Antibody replacements at the surface of a FeoA-like domain

The antibody in this study covered a short helix and its flanking loops on the ferrous iron transporter FeoA-like domain-containing protein from Aureispira, along with the start of another helix. This surface mixed exposed nonpolar side chains with acidic residues and an arginine. Every structure and every effect on binding described here was predicted by computation, and none was measured.

Target sequence: MVLTDLNVGEKAIIENFNNPQVELVMTDMGCPLGTTIELYHKTLSNGPISIKTASGNLLAIRSNEAKNLTIRKQ

Starting antibody, heavy and light variable domains: VH: EVQLVESGGGLIQPGGSLRLSCAASGLTISRNSMHWVRQAPGKGLEWVSVLLSSGRTVYADSVKGRFTISRNNSKNTLYLQMNSLRAEDTAIYYCARGRNNAFQSWGQGTLVTVSS VL: DIQMTQSPSSVSASVGDRVTITCRASQGDPRYFAWYQQKPGKAPQLLIYAASNLQSGVPPRFSGSGSGTDFTLTITSLQPEDFASYYCQQMNPSAKITFGGGTKVEIK

The predicted pose of the binder on its target:
């Protein structure tokens, strides 16, 4: 499943990125491969998504970027 | 404090090979996006390559197939193996750490001169 | 690929002047813009990340703005230590990293 499939309050592990440039961007934001994230907020429609990292930081991600994260729901 | 120290630069003839090293302290290179960026004398900055924490790599088209980025995790050292060197590869080579989608930390650079 | 057109290529200015440097991306929606200062013989240093965020330790006379394809670095009161070269940089999930051609800020 991809990050846009996750519901608010659900946690997941990042299993893969669709390409290395998405991986570069997400790694630099503190979300490398294998990190656990929580969906924190989701706007209606295809608006921005907010995730919570294991350290408690909140990150905003565009919906079209989030589709490039392959995750495993916990 | 993060420190990045490049070494291995020098004078080499066209077609030659050279390996650059970047010793890191204050960060773990295997957990970061590590880059090489170069600057020809009197010119601007040019991104060369990245090694991701996953081990994935990306190269600029100008160096793809000739340069290989790698690391030794036990030595906390990043490498750039440069083969089939050309005059246009002459530059100062910087090691840099990516953070916040920018190059937050830079080494002092090492000069590579490719000349007959 | 996204090409960065940085202007001006050089500017002569006096201490206290307002200096504005622009970068234009060749394609829309570069997401992550950074600005660097480089003094002669030194490595670049990060000034601004994500278009408008000051890096820690950077004086508040530096500011970044812009969106879409057009981005601006402003120095509101030029100081002697600000005479340097400046570079913009973009990072985008669908393109390789590129830098602007640079702007040399020189004393008048």
């Amino acid at each position: 499943m991809v990050l846009t499939d996750l519901n608010v309050g659900e946690k997941a592990i990042i299993e893969n990125f669709n390409n290395p440039q998405v991986e570069l961007v997400m790694t630099d934001m503190g979300c490398p491969l294998g990190t656990t994230i929580e969906l924190y907020h989701k706007t209606l429609s295809n608006g921005p998504i907010s995730i919570k990292t294991a350290s408690g930081n909140l990150l905003a991600i565009r919906s079209n970027e989030a589709k490039n994260l392959t995750i495993r729901k916990q | 404090e993060v420190q990045l120290v490049e070494s291995g630069g020098g004078l080499i003839q066209p077609g030659g090979s050279l390996r650059l090293s970047c010793a890191a302290s204050g960060l773990t290179i295997s957990r970061n996006s590590m880059h090489w960026v170069r600057q020809a004398p009197g010119k601007g900055l040019e991104w060369v390559s990245v090694l991701l924490s996953s081990g994935r790599t990306v190269y600029a088209d100008s160096v793809k197939g000739r340069f290989t980025i790698s690391r030794n995790n036990s030595k906390n050292t990043l490498y750039l193996q440069m083969n089939s060197l050309r005059a246009e590869d002459t530059a100062i080579y910087y090691c840099a750490r990516g953070r916040n989608n920018a190059f937050q930390s830079w080494g002092q650079g090492t000069l590579v001169t490719v000349s007959s | 690929d996204i090409q960065m057109t940085q202007s001006p290529s050089s500017v002569s200015a006096s201490v206290g002047d307002r200096v504005t440097i622009t970068c234009r991306a060749s394609q829309g929606d570069p997401r992550y813009f950074a600005w660097y200062q480089q003094k002669p013989g030194k490595a670049p240093q990060l000034l601004i990340y994500a278009a408008s965020n000051l890096q820690s330790g950077v004086p508040p006379r530096f500011s970044g703005s812009g969106s879409g394809t057009d981005f601006t670095l402003t120095i509101t009161s030029l100081q002697p230590e600000d005479f340097a070269s400046y570079y913009c940089q973009q990072m985008n999930p669908s393109a390789k990293i590129t830098f602007g051609g640079g702007t040399k800020v020189e004393i008048k």

Residues are numbered sequentially along each chain, without an antibody numbering scheme. At the start, heavy CDR2 lay against target Pro20, Glu23 and Leu24, while heavy CDR1 and CDR3 hydrogen-bonded to target Asp28. The light chain met target Val25, Arg62 and Glu65. Each trial was compared with the template, meaning the best design up to that point.

Trial 1. With tyrosine in place of heavy Val58, in CDR2, the design ranked about level with the template. Tyrosine rested on target Pro20, as valine had, and added a hydrogen bond to target Glu23. That carboxylate already had heavy Ser54 and Arg56 as partners, so another donor may have offered little. Valine stayed.

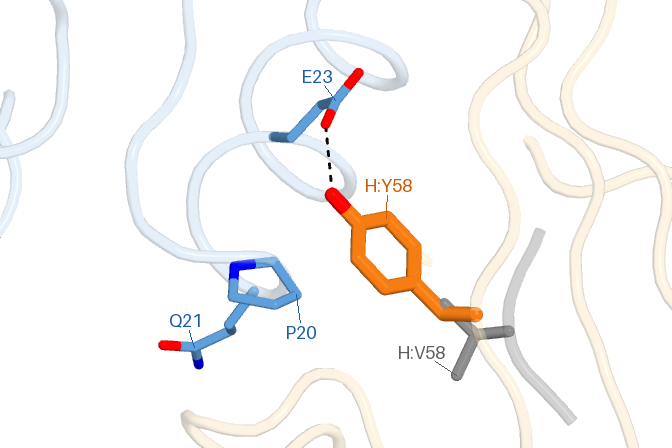
Tyrosine in place of heavy Val58 near target Pro20, Gln21 and Glu23, with the old side chain gray, the new one orange and target residues blue. Each close-up shows one of several predicted models, with close polar atoms joined by dashes; a bond that most other predictions lack is treated as absent in the text.

Trial 2. Isoleucine in place of heavy Asn101, in CDR3, improved the modelled interface greatly. Asparagine had hydrogen-bonded to the backbone of target Val25. Isoleucine instead packed against target Leu24 and Val25, and its backbone bonded to target Asp28, as that of heavy Arg99 now did too. Covering the helix's exposed nonpolar face with a hydrocarbon side chain probably accounted for the gain. This design became the template.

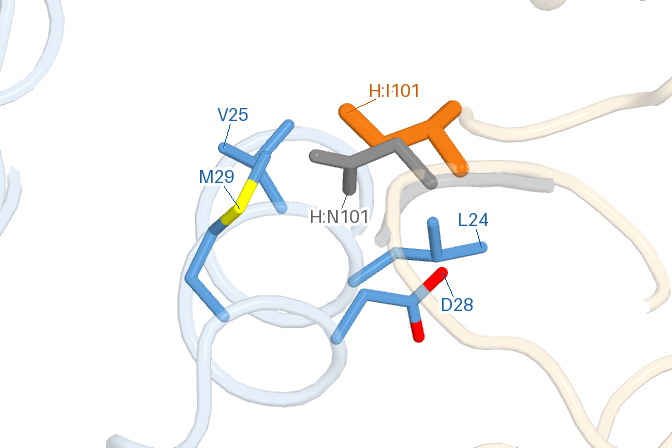
Isoleucine in place of heavy Asn101, beside target Leu24, Val25, Asp28 and Met29.

Trial 3. Threonine in place of heavy Ile101, together with isoleucine in place of heavy Ala102, ranked far lower. Threonine kept the contact with target Val25 and the backbone bond to target Asp28 but lost target Leu24, and heavy Arg99 lost its bond to Asp28. Position 102 only grazed Asp28 in either form. A smaller, more polar residue at 101 plausibly covered the helix less well, though crowding at 102 could also have contributed. Neither replacement was kept.

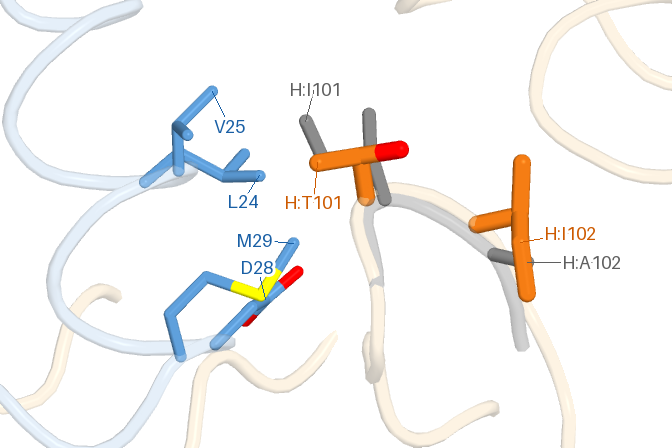
Threonine and isoleucine in place of heavy Ile101 and Ala102, with target Leu24, Val25, Asp28 and Met29.

Trial 4. The modelled interface deteriorated sharply with aspartate in place of heavy Ser33, in CDR1, and glycine in place of heavy Ile101. The antibody could no longer be positioned reliably, so its new contacts were unknown. Ser33 had hydrogen-bonded to target Asp28, which an aspartate would be expected to repel, and glycine had no side chain to lay on target Leu24 and Val25. Either change could have been responsible, and both were discarded.

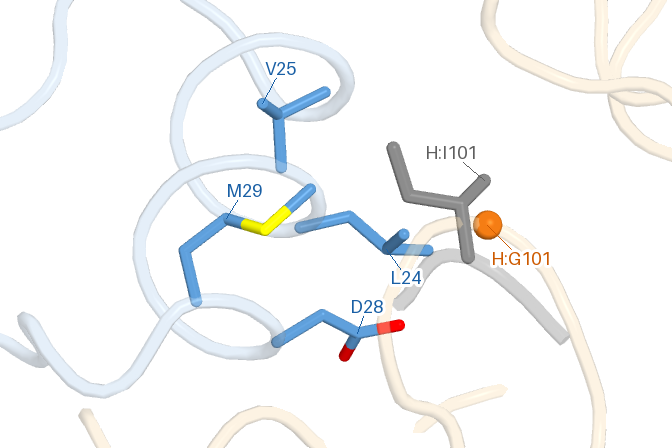
Glycine in place of heavy Ile101, overlaid on the template's pose near target Leu24, Val25, Asp28 and Met29.

Trial 5. Glycine in place of light Met91, in CDR3, ranked far below the template. Methionine had lain against target Gln21 and Leu24, whereas glycine made no lasting contact. Backbone bonds from light Asn92 to target Gln21 and from heavy Arg99 to target Asp28 also disappeared. Removing the side chain probably left a gap and loosened the loop. Methionine was retained.

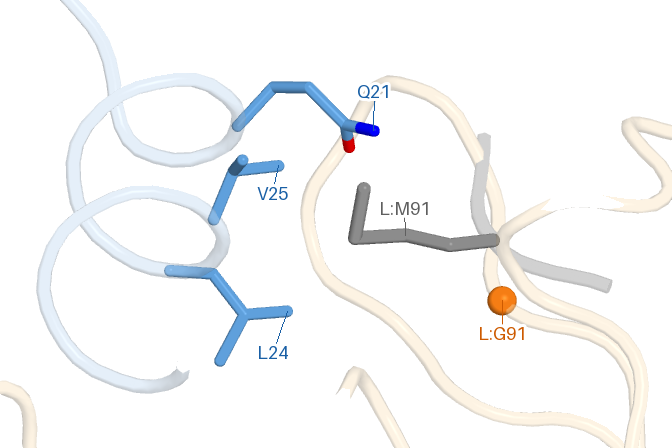
Glycine in place of light Met91, near target Gln21, Leu24 and Val25.

Trial 6. When tyrosine was put in place of light Arg31, in CDR1, the design ranked lower. Arginine had formed a salt bridge with target Glu65, despite sitting near the like charge of target Arg62. Tyrosine gave up both interactions and leaned on target Met29. The salt bridge was apparently worth more than the new packing and the relief from repulsion, and arginine stayed.

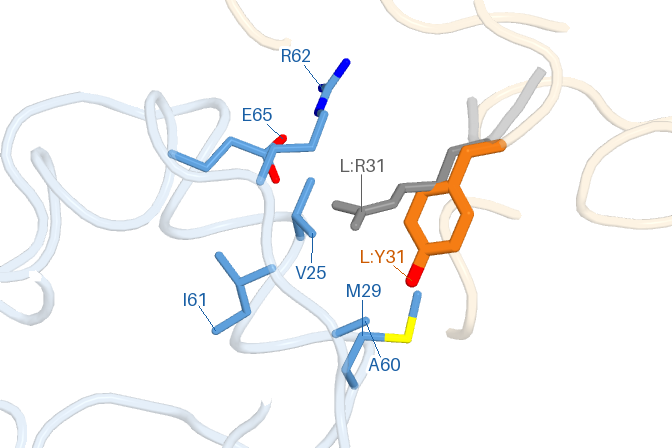
Tyrosine in place of light Arg31, among target Val25, Met29, Arg62 and Glu65.

Trial 7. Histidine in place of heavy Ser53, in CDR2, left the ranking essentially unchanged. Serine had only brushed the target, while the larger ring settled against target Pro32 and Leu33. This loop seemed to have room for extra bulk without rewarding it, and the replacement was not adopted.

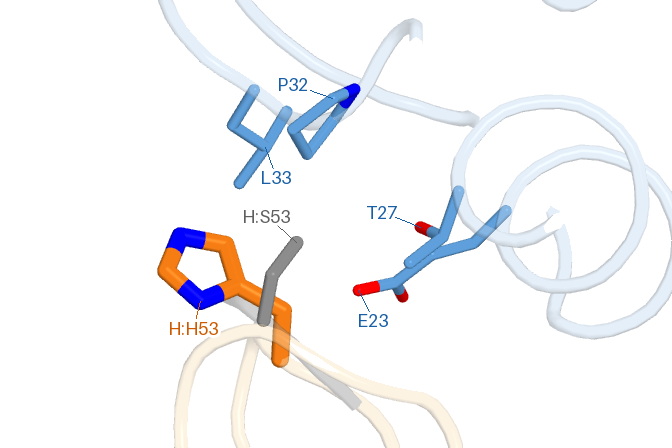
Histidine in place of heavy Ser53, with target Glu23, Thr27, Pro32 and Leu33.

Trial 8. The design with leucine in place of light Met91 ranked higher. Both side chains packed against target Gln21 and Leu24. Elsewhere, light Ala95 gained contact with Gln21 and heavy Ile101 lost contact with Leu24, so the contacts alone did not explain the result. Leucine, branched and less flexible, may have filled the space that glycine left empty more snugly than methionine did. It was carried into the new template.

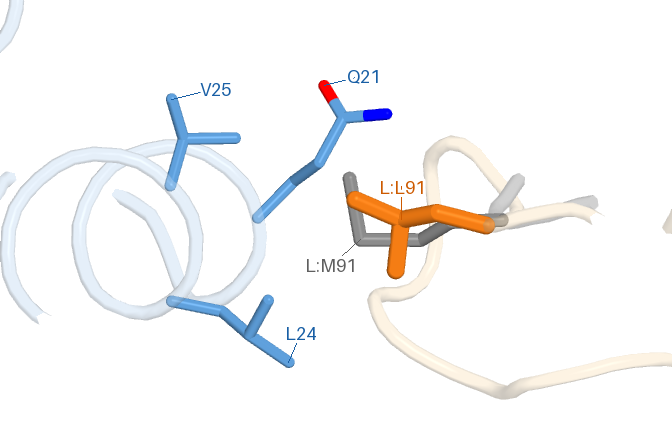
Leucine in place of light Met91, beside target Gln21, Leu24 and Val25.

Trial 9. Leucine in place of heavy Ile29, in CDR1, made no appreciable difference to the modelled interface. Neither residue stayed in touch with the target, as would fit a neutral exchange of similar side chains away from the contact surface. The template kept isoleucine.

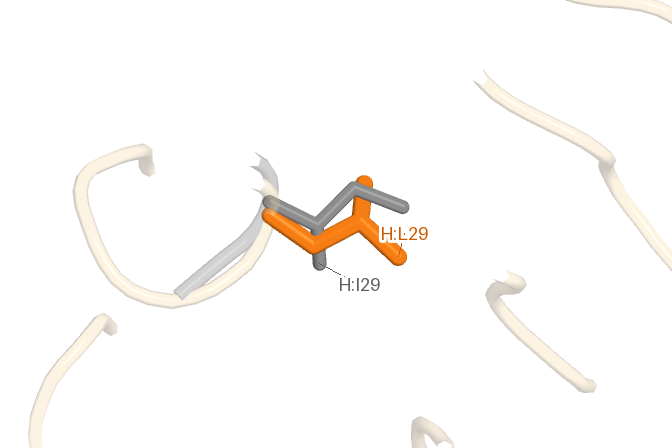
Leucine in place of heavy Ile29, with no target residue close enough to be drawn.

Trial 10. With serine in place of heavy Arg56, in CDR2, the ranking held steady. Arginine had made a salt bridge with target Glu23, bonded to the backbone of target Phe17 and packed against target Asn19 and Pro20. Serine merely skimmed Glu23. The lost interactions may have been too exposed to water to contribute much. Arginine remained.

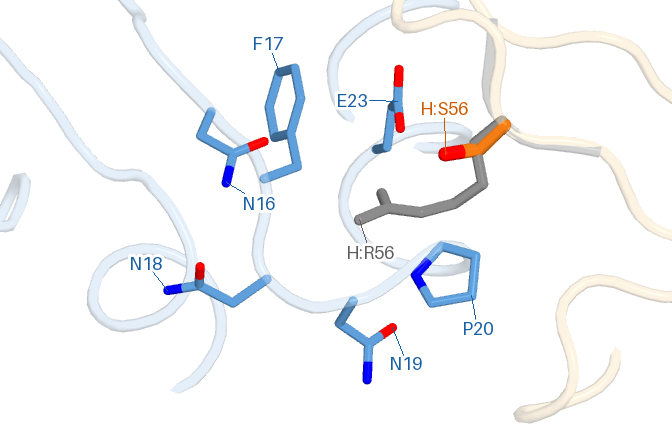
Serine in place of heavy Arg56, near target Phe17, Asn19, Pro20 and Glu23.

Trial 11. Asparagine in place of heavy Ser53 ranked about the same as the template. In this template, serine hydrogen-bonded to target Glu23 and the backbone of target Leu33. Asparagine kept the latter bond and traded the former for packing on target Pro32 and Leu33, while heavy Arg99 lost its bond to target Asp28. As with histidine, the position appeared tolerant, and serine was left alone.

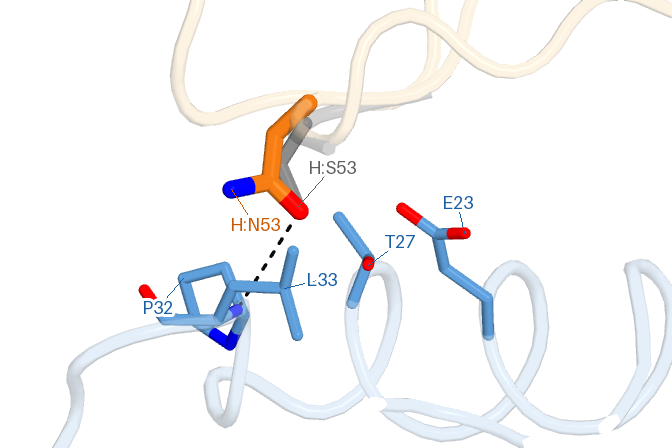
Asparagine in place of heavy Ser53, with target Glu23, Thr27, Pro32 and Leu33.

Trial 12. Asparagine in place of light Tyr32, in CDR1, and glutamine in place of light Ile97, in CDR3, together improved the modelled interface. Tyrosine had packed on target Val25 and hydrogen-bonded to target Glu65, but asparagine only grazed target Gln21. Glutamine just reached target Leu24, where isoleucine had made no stable contact. Light Arg31 now lay against Val25, perhaps using space vacated by the ring. The contacts gave no clear explanation, and neither replacement was tested alone. Both entered the template.

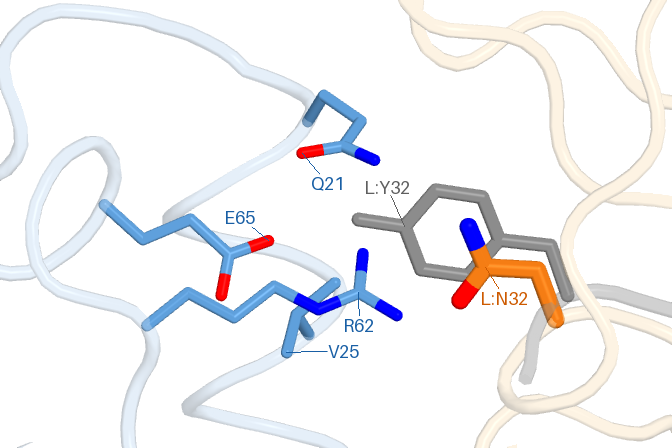
Asparagine in place of light Tyr32, near target Gln21, Val25, Arg62 and Glu65.

Trial 13. Methionine in place of light Pro93, in CDR3, ranked neither higher nor lower to any real degree. It turned a glancing contact with target Gln21 into packing. Light Leu91 and Ala95 already covered that residue, which may have left little to gain. Proline stayed.

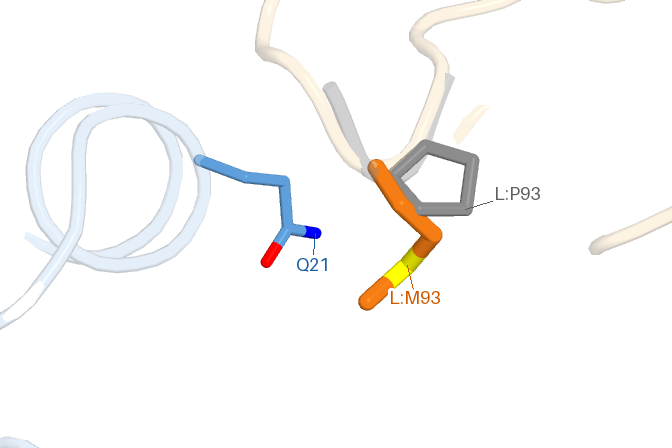
Methionine in place of light Pro93, beside target Gln21.

Trial 14. The ranking hardly moved with phenylalanine in place of heavy Arg56. The ring packed on target Pro20 but gave up arginine's contacts with target Phe17, Asn19 and Glu23, and heavy Val58 lost touch with Pro20. Together with the serine result, this suggested that neither charge nor bulk was essential here. The replacement was set aside.

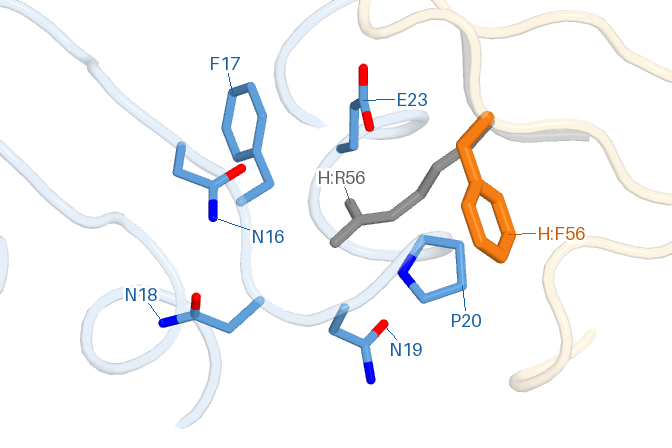
Phenylalanine in place of heavy Arg56, near target Phe17, Asn19, Pro20 and Glu23.

Trial 15. Lysine in place of heavy Leu52, in CDR2, combined with arginine in place of heavy Ile101, ranked far lower. No dependable binding pose emerged. Leucine had covered target Pro20, Glu23 and Leu24, and isoleucine had covered target Val25 and Met29. Burying charges against this largely nonpolar patch was probably costly despite the acids nearby, although the two effects could not be separated. Both were rejected.

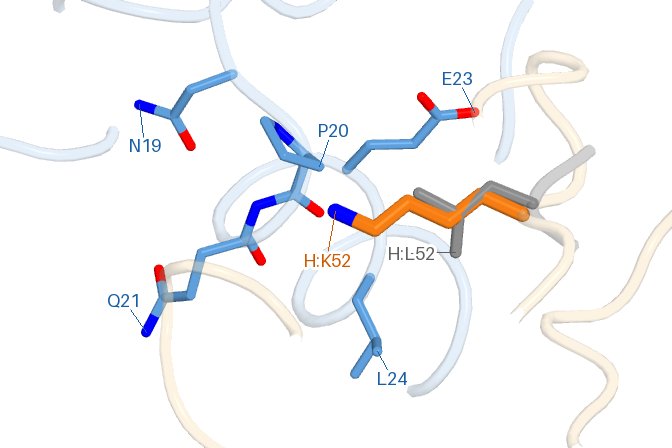
Lysine in place of heavy Leu52, overlaid on the template's pose near target Pro20, Glu23 and Leu24.

The best design was the template from trial 12, which ranked far above the start and had a confidently predicted interface. It carried isoleucine in place of heavy Asn101, leucine in place of light Met91, asparagine in place of light Tyr32 and glutamine in place of light Ile97.

Final antibody: VH: EVQLVESGGGLIQPGGSLRLSCAASGLTISRNSMHWVRQAPGKGLEWVSVLLSSGRTVYADSVKGRFTISRNNSKNTLYLQMNSLRAEDTAIYYCARGRNIAFQSWGQGTLVTVSS VL: DIQMTQSPSSVSASVGDRVTITCRASQGDPRNFAWYQQKPGKAPQLLIYAASNLQSGVPPRFSGSGSGTDFTLTITSLQPEDFASYYCQQLNPSAKQTFGGGTKVEIK

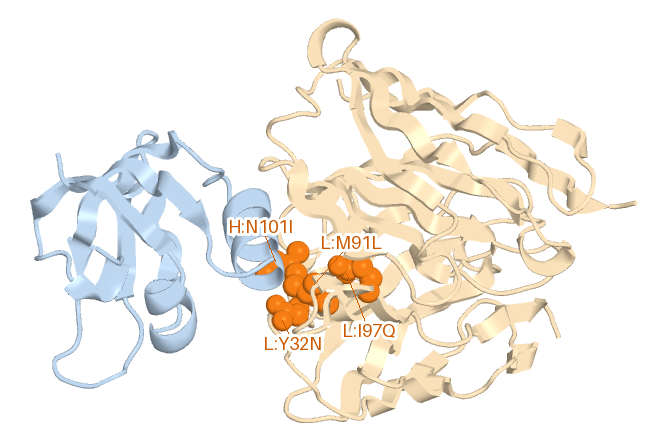
The whole final complex, with the target pale blue, the antibody pale orange and side chains that differ from the start as orange spheres.

For this target, the predictions favored branched nonpolar side chains over the short helix: isoleucine at heavy 101 against target Val25 and Met29, and leucine at light 91 against target Gln21 and Leu24. They also favored arginine over tyrosine at light 31, opposite target Glu65, and the pairing of light Asn32 with Gln97. The best model retained heavy Leu52 on target Pro20 and Leu24, hydrogen bonds to target Asp28 from heavy Ser33 and the heavy CDR3 backbone, and a salt bridge from light Asp29 to target Arg62, though none of these was tested alone. Heavy 53, 56 and 58 and light 93 tolerated the replacements tried without benefiting from them. The predictions argued against emptying light 91 and, on the evidence of paired replacements, against a small or charged residue at heavy 101, a positive charge at heavy 52 or an acid facing target Asp28.